The target is an aspartate/glutamate racemase family protein from Phaeobacter inhibens, possibly a single domain of it, and the binder is a nanobody.

Target sequence: MTLSRPTRRVAGILGGMGPEATILLQQRLLQTVAARDDADHLPLLIDMNPHVPSRIAHLIEGGGANPGPTLAEMAGRLVGAGATALAMPCNTAHHYAPFITEASAVPLLNMVDLSLDVAARHLLRGSKVGILASPAVKLAGVFDAPLNVTGLSALWPKNTNRMLDAIKMVKATGPVPEAREILSKAAEDLCRNGADLLIVACSEFSLMAGDLNASVPIIDTVDVLAAAIHDHIKNEAS

Starting nanobody: DVQLQASGGGSVQAGGSLRLSCVASQNIFSKSSAGWYRQVPGSQRERVALIANRGTEYAGSVEGRFTISRDNAKNSIYLQMNNLKPEDSAVYYCRAFYRFYYWGQGTQVTVSS

The two are predicted to dock like this:
């Protein structure tokens, strides 16, 4: 009987969209492991590329360069360096997921699809999920297909300017009390309007979501992605 | 620190009934998706009943025979099991999901033919 070389599982992260979200994912990944030594931690390859063309400029405004080819190049680099699965901590960027999956021999752990699968396991068909996100996430349409597949429907925050204000505050000064209050009010309004579960789908909101006190379950797309990366690396049976 | 405590298991002849109870140490069920699961040795846990905001859902093998309910004032969920069959014999677990999964310890149900 011949010896086979073990294949180590390594997650490749398409990062820089923004850099803060990429750092947040790494922090959440540390939290998935009760490490006794460095070797217990999850091996990662990280392409921190803040020069990926703006998703908003291309998708919403219409004049910007297509991020897709850059994302395909990043996927190729990560796979060539040994990544066994790809991950992208940016909800809006999943609009361009086909560029990644077509360029890659390894799976993309799609945080949007995975999050709706988690939600569906805890809800009945026809339930409503309240999505705490920037207006760009809604306009990008990245939740449309997984909502249809799972039989769920979405509720979105009605006051889009307040959501953008909270994002700007967190980017400028971190999760200040005013930004936390805006997020809490949006969560309350979604629940009052019939949300059966809340999804946090914006990394700026993820920094504040631990403080939310809602009358329905809460999931965060970054946490779902971190759990999927953990399972890919630790569960060698595929 | 939320603890779930399941009880009400036991032995019963086929065709009989049992009622399982699950009590939470804190008010968690009012804001959770909750359910009952069962496990036969050597198999994975399977969900038999779910209770969520909009109602309930059952595994096909128990639909019409089992009823899940929730009493938020008592921090409890229940599983009423009627017309029990030998294949219903298993360890039954309750679960709540809010931000994390909370599991009760199992309670044994044994149905003799």

Numbering is sequential along each chain rather than following an antibody scheme. The site comprises a helix end and its following loop (Arg121 to Ser127), the loop residue Asp196, and a stretch running from helix through loop to strand (Ala209 to Ile219). All structures and binding changes described here are computational predictions, not experimental observations.

Initially, the nanobody's CDR3 engages His122 and the stretch ending at Ile219, CDR1 meets His122 and Ser215, and CDR2 reaches Ser127 and Asp196. Each variant is compared with its parent, the best design so far.

## Y101R

The CDR3 replacement Y101R ranks far lower than the parent and is discarded. Tyr101 rests against target His122 and hydrogen-bonds to it; arginine keeps the contact without the bond, and contacts shift elsewhere. A positive charge may be unwelcome near target Arg121 and His122.

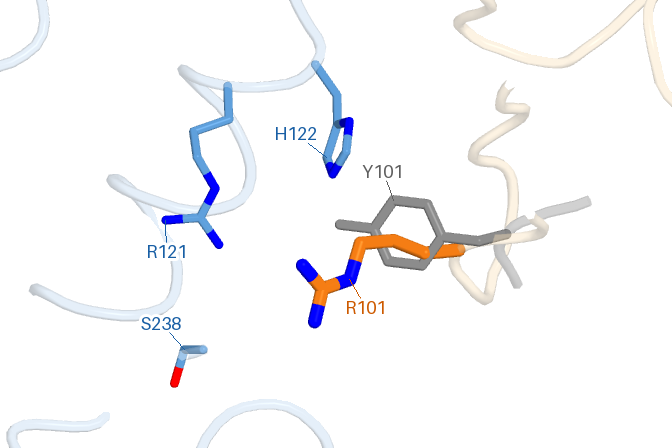
Y101R is shown with the old side chain in gray, the new one in orange, and target Arg121, His122 and Ser238 in blue. Throughout, dashed lines are the polar contacts of just the one model drawn; the text goes by what most predictions agree on, which may be fewer bonds.

## A52I

With A52I in CDR2, the modelled interface improves. Alanine only grazes target His122 and Leu124, whereas isoleucine lies against Leu124 and Asp196, suggesting that the larger hydrophobic group fills spare space. Binder Leu50 also gains contact with target Leu123, and binder Asn53 bonds to the backbone of target Ser215. This variant becomes the parent.

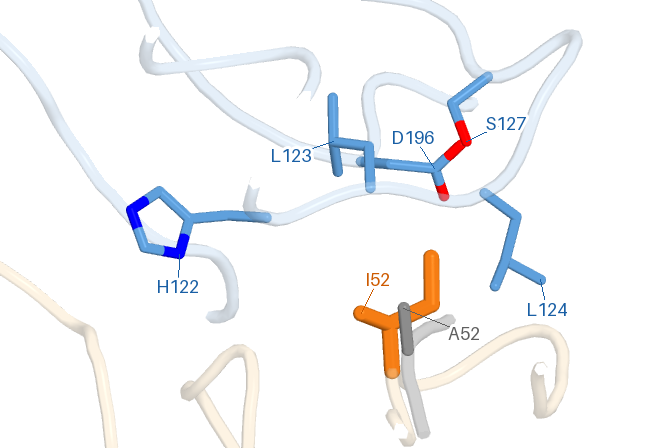
A52I appears with target His122, Leu124 and Asp196.

## R54M/Y98F

R54M/Y98F, spanning CDR2 and CDR3, comes out far behind in the prediction. In the parent, Arg54 forms a salt bridge with target Asp196 and hydrogen bonds to Ser127 and the Arg125 backbone, while binder Tyr98 bonds to the backbone of target Ala214. The replacements remove a charge and a hydroxyl. The variant cannot be placed reliably on the target, and this result alone cannot apportion the loss.

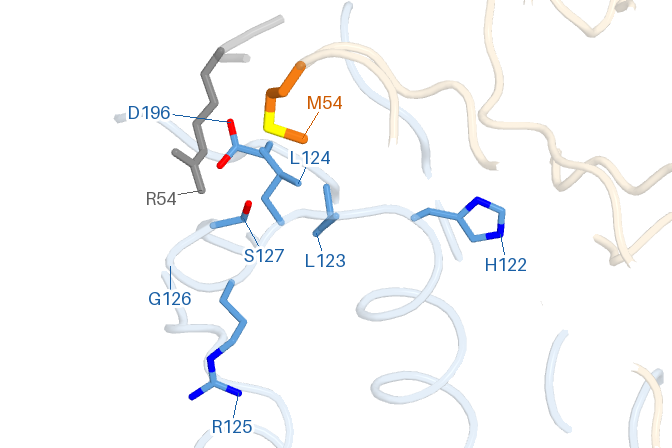
R54M is drawn with target Arg125, Ser127 and Asp196.

## A34S/N53K

The predicted effect of A34S/N53K is positive, and both replacements are carried forward. Position 34, in CDR1, has no stable target contact before or after. In CDR2, Lys53 hydrogen-bonds to target Ser215, whose backbone Asn53 had engaged. The longer, flexible lysine may reach this loop more comfortably, but neither replacement can be credited separately.

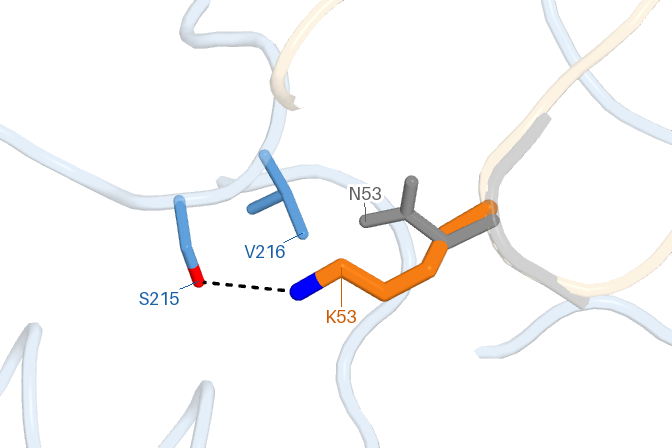
N53K is shown beside target Ser215 and Val216.

## Y101P

Y101P scores level with the parent, which is retained. Proline gives up both the hydrogen bond and the contact with target His122, while binder Tyr98 gains contact with target Ile218. The interactions of Tyr101 therefore seem dispensable, and the earlier penalty more likely arises from introducing arginine.

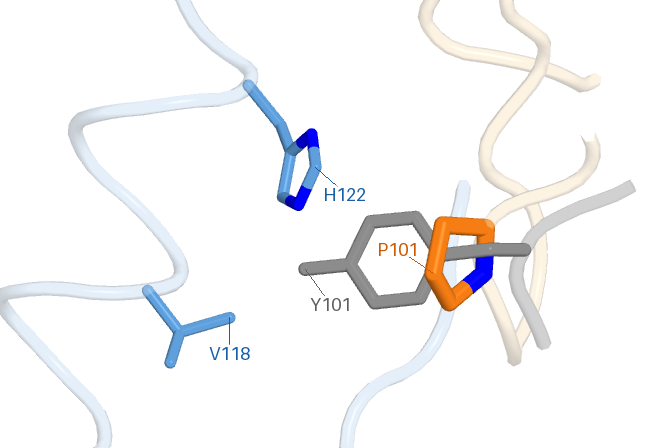
Y101P appears with target Val118 and His122.

## R54M

With R54M alone, the modelled interface deteriorates sharply. Methionine, uncharged and largely nonpolar, loses the salt bridge to target Asp196 and the hydrogen bond to Ser127, and only brushes the aspartate. Binder Tyr98 and Arg99 also lose some packing. This replacement could thus account for the R54M/Y98F result, leaving the effect of Y98F unknown.

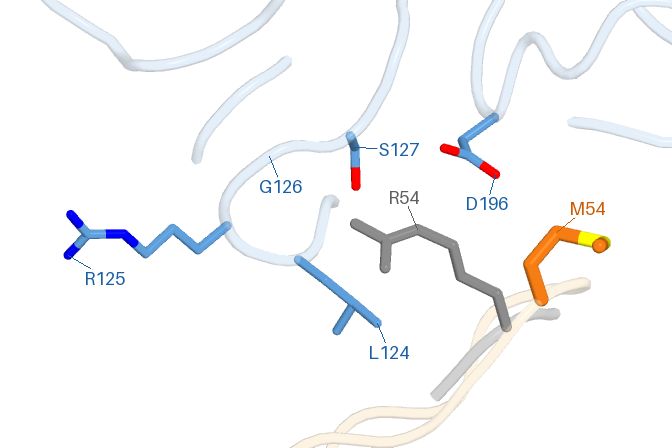
R54M is shown with target Leu124 to Ser127 and Asp196.

## S33Q

S33Q, in CDR1, scores far below the parent. The small Ser33 sits against target His122 and hydrogen-bonds to its backbone. Glutamine may be too long for so close an approach, although the variant yields no dependable binding geometry against which to check this.

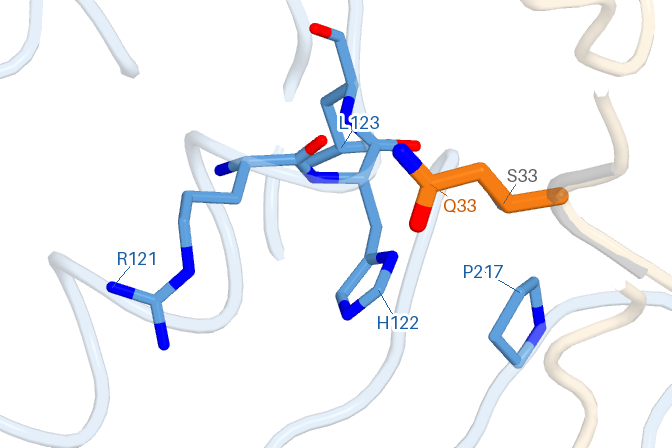
S33Q is laid onto the parent's pose, with target Arg121, His122, Leu123 and Pro217.

## S30L

The prediction is essentially unchanged by S30L, and serine stays. Both side chains at this CDR1 position merely skim target Ser215, so the added hydrophobic bulk probably finds little surface to bury against.

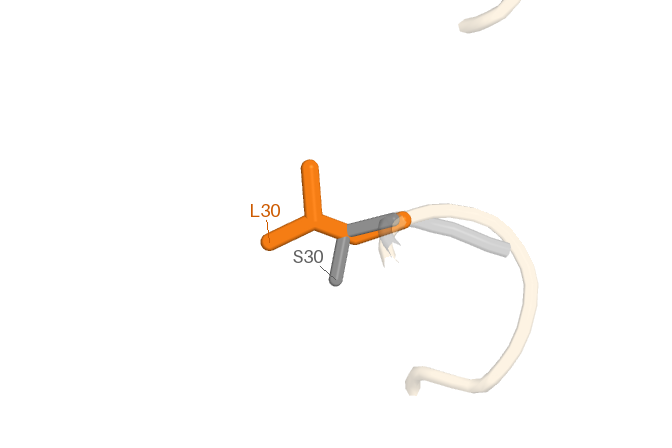
S30L is shown with no target residue near enough to draw.

## G55E

G55E has a strongly negative predicted effect. Glutamate turns a marginal contact between this CDR2 position and target Leu124 into a fuller one, but binder Arg54 loses its salt bridge to target Asp196. Binder Lys53 also leaves target Ser215 for Ala195 and Asp196. The new acid may compete for these basic neighbours, or the loop may need the backbone freedom of glycine.

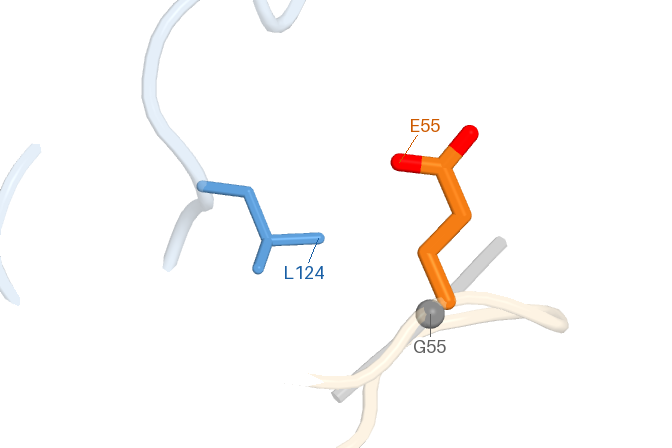
G55E appears next to target Leu124.

## F100N

F100N comes out ahead in the prediction and joins the parent. Neither phenylalanine nor asparagine at this CDR3 position touches the target consistently, so the contacts do not explain the gain.

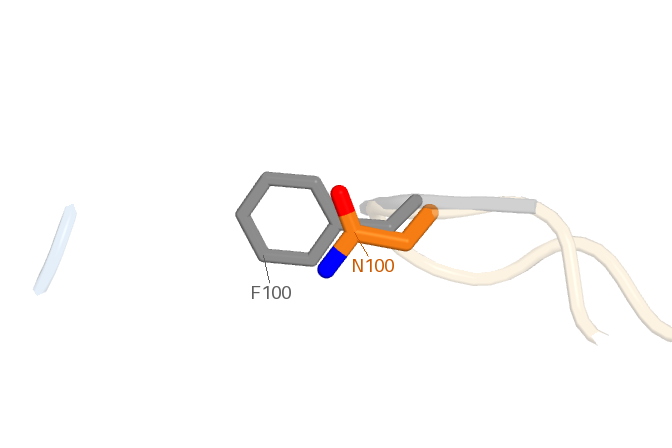
F100N is shown without target residues, none being close enough.

## K31R

K31R ranks about equal to the parent and is not adopted. Arginine preserves the contact of this CDR1 position with target Ser215 and adds a hydrogen bond to Asn213. That bond may offer little over the bonds to water it would displace.

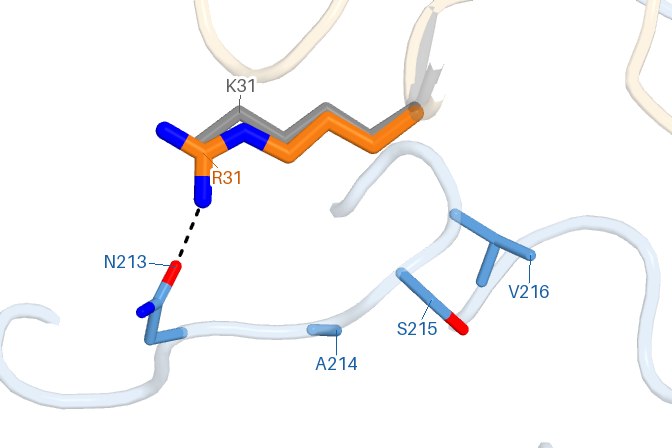
K31R is drawn with the target loop from Asn213 to Val216.

## K31L

K31L scores below the parent. Leucine still lies against target Ser215, so contact alone does not account for the drop. Since lysine and arginine fare alike, a long, positively charged side chain seems better suited to this polar spot than a branched hydrophobic one.

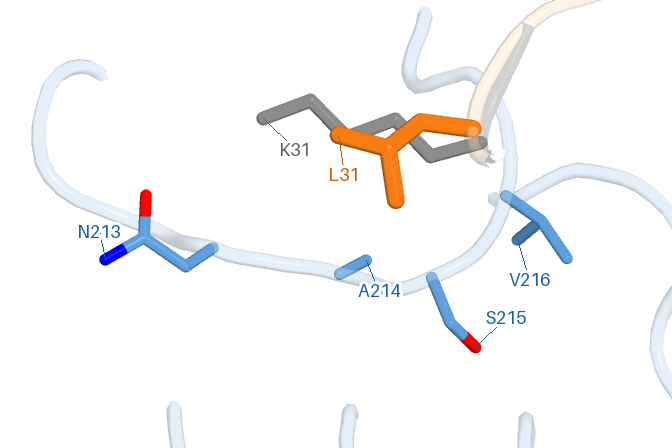
K31L appears with target Asn213, Ala214, Ser215 and Val216.

## R99F

The modelled interface deteriorates greatly with R99F in CDR3. Arg99 hydrogen-bonds to the backbone of target Ala209 and Leu212 while lying along Gly210 and Ile218. Phenylalanine touches Ala209, Gly210 and Ile218, but its ring cannot donate those bonds. The carbonyls at this helix end probably need a donor, for which packing is no substitute.

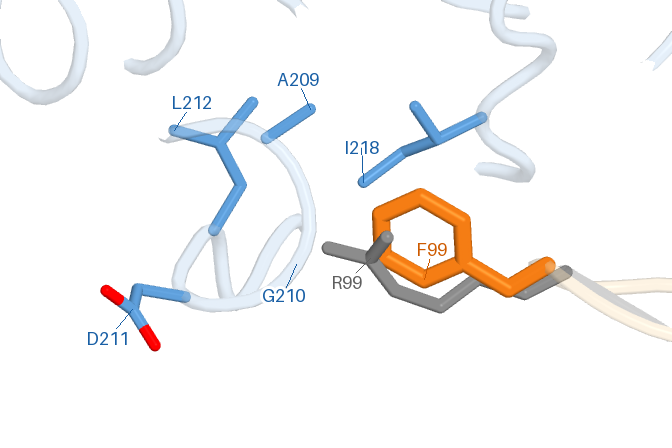
R99F is shown with target Ala209, Gly210, Leu212 and Ile218.

## Y101E

The predicted effect of Y101E is neutral, and tyrosine is kept. Glutamate loses the hydrogen bond and scarcely reaches target His122, while binder Leu50 gains contact with target Leu124. Tolerance of both glutamate and proline supports the inference that arginine's charge or length causes its penalty here.

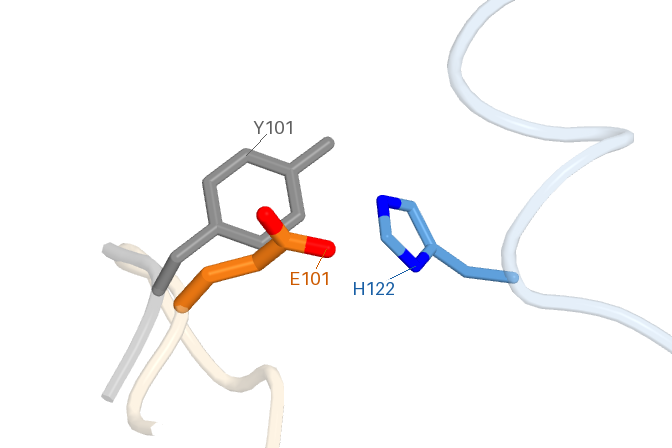
Y101E is drawn beside target His122.

## The resulting design

The best design carries A34S/A52I/N53K/F100N. It ranks far higher than the starting nanobody, and its interface is predicted with confidence.

Final nanobody: DVQLQASGGGSVQAGGSLRLSCVASQNIFSKSSSGWYRQVPGSQRERVALIIKRGTEYAGSVEGRFTISRDNAKNSIYLQMNNLKPEDSAVYYCRAFYRNYYWGQGTQVTVSS

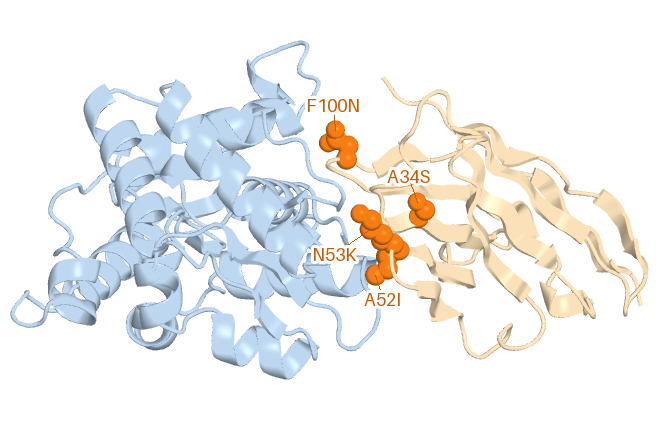
The whole final complex shows the target in pale blue and the binder in pale orange, with side chains that differ from the start as orange spheres.

The predictions favor a binder with well-placed polar anchors: Arg54 for target Asp196 and Ser127, Arg99 for the backbone of target Ala209 and Leu212, and a small hydrogen-bonding Ser33 for target His122. They also favor hydrophobic bulk at binder position 52, against target Leu124, and a long basic side chain at binder position 31. Asn100 and the pair Ser34 and Lys53 help the binder for less certain reasons.

Binder Phe97 and Tyr98 supply aromatic packing around target Pro217, and the Tyr98 backbone pairs with target Ile218. Binder Arg47 and Arg95 hydrogen-bond to target Arg121 and His122, respectively. None of these binder residues is tested alone, so their importance is inferred only from the modelled structure.

Binder positions 30 and 101 tolerate some change. The predictions disfavor hydrophobic replacements at positions 31, 54 and 99, a longer side chain at 33, glutamate in place of Gly55, and arginine at 101.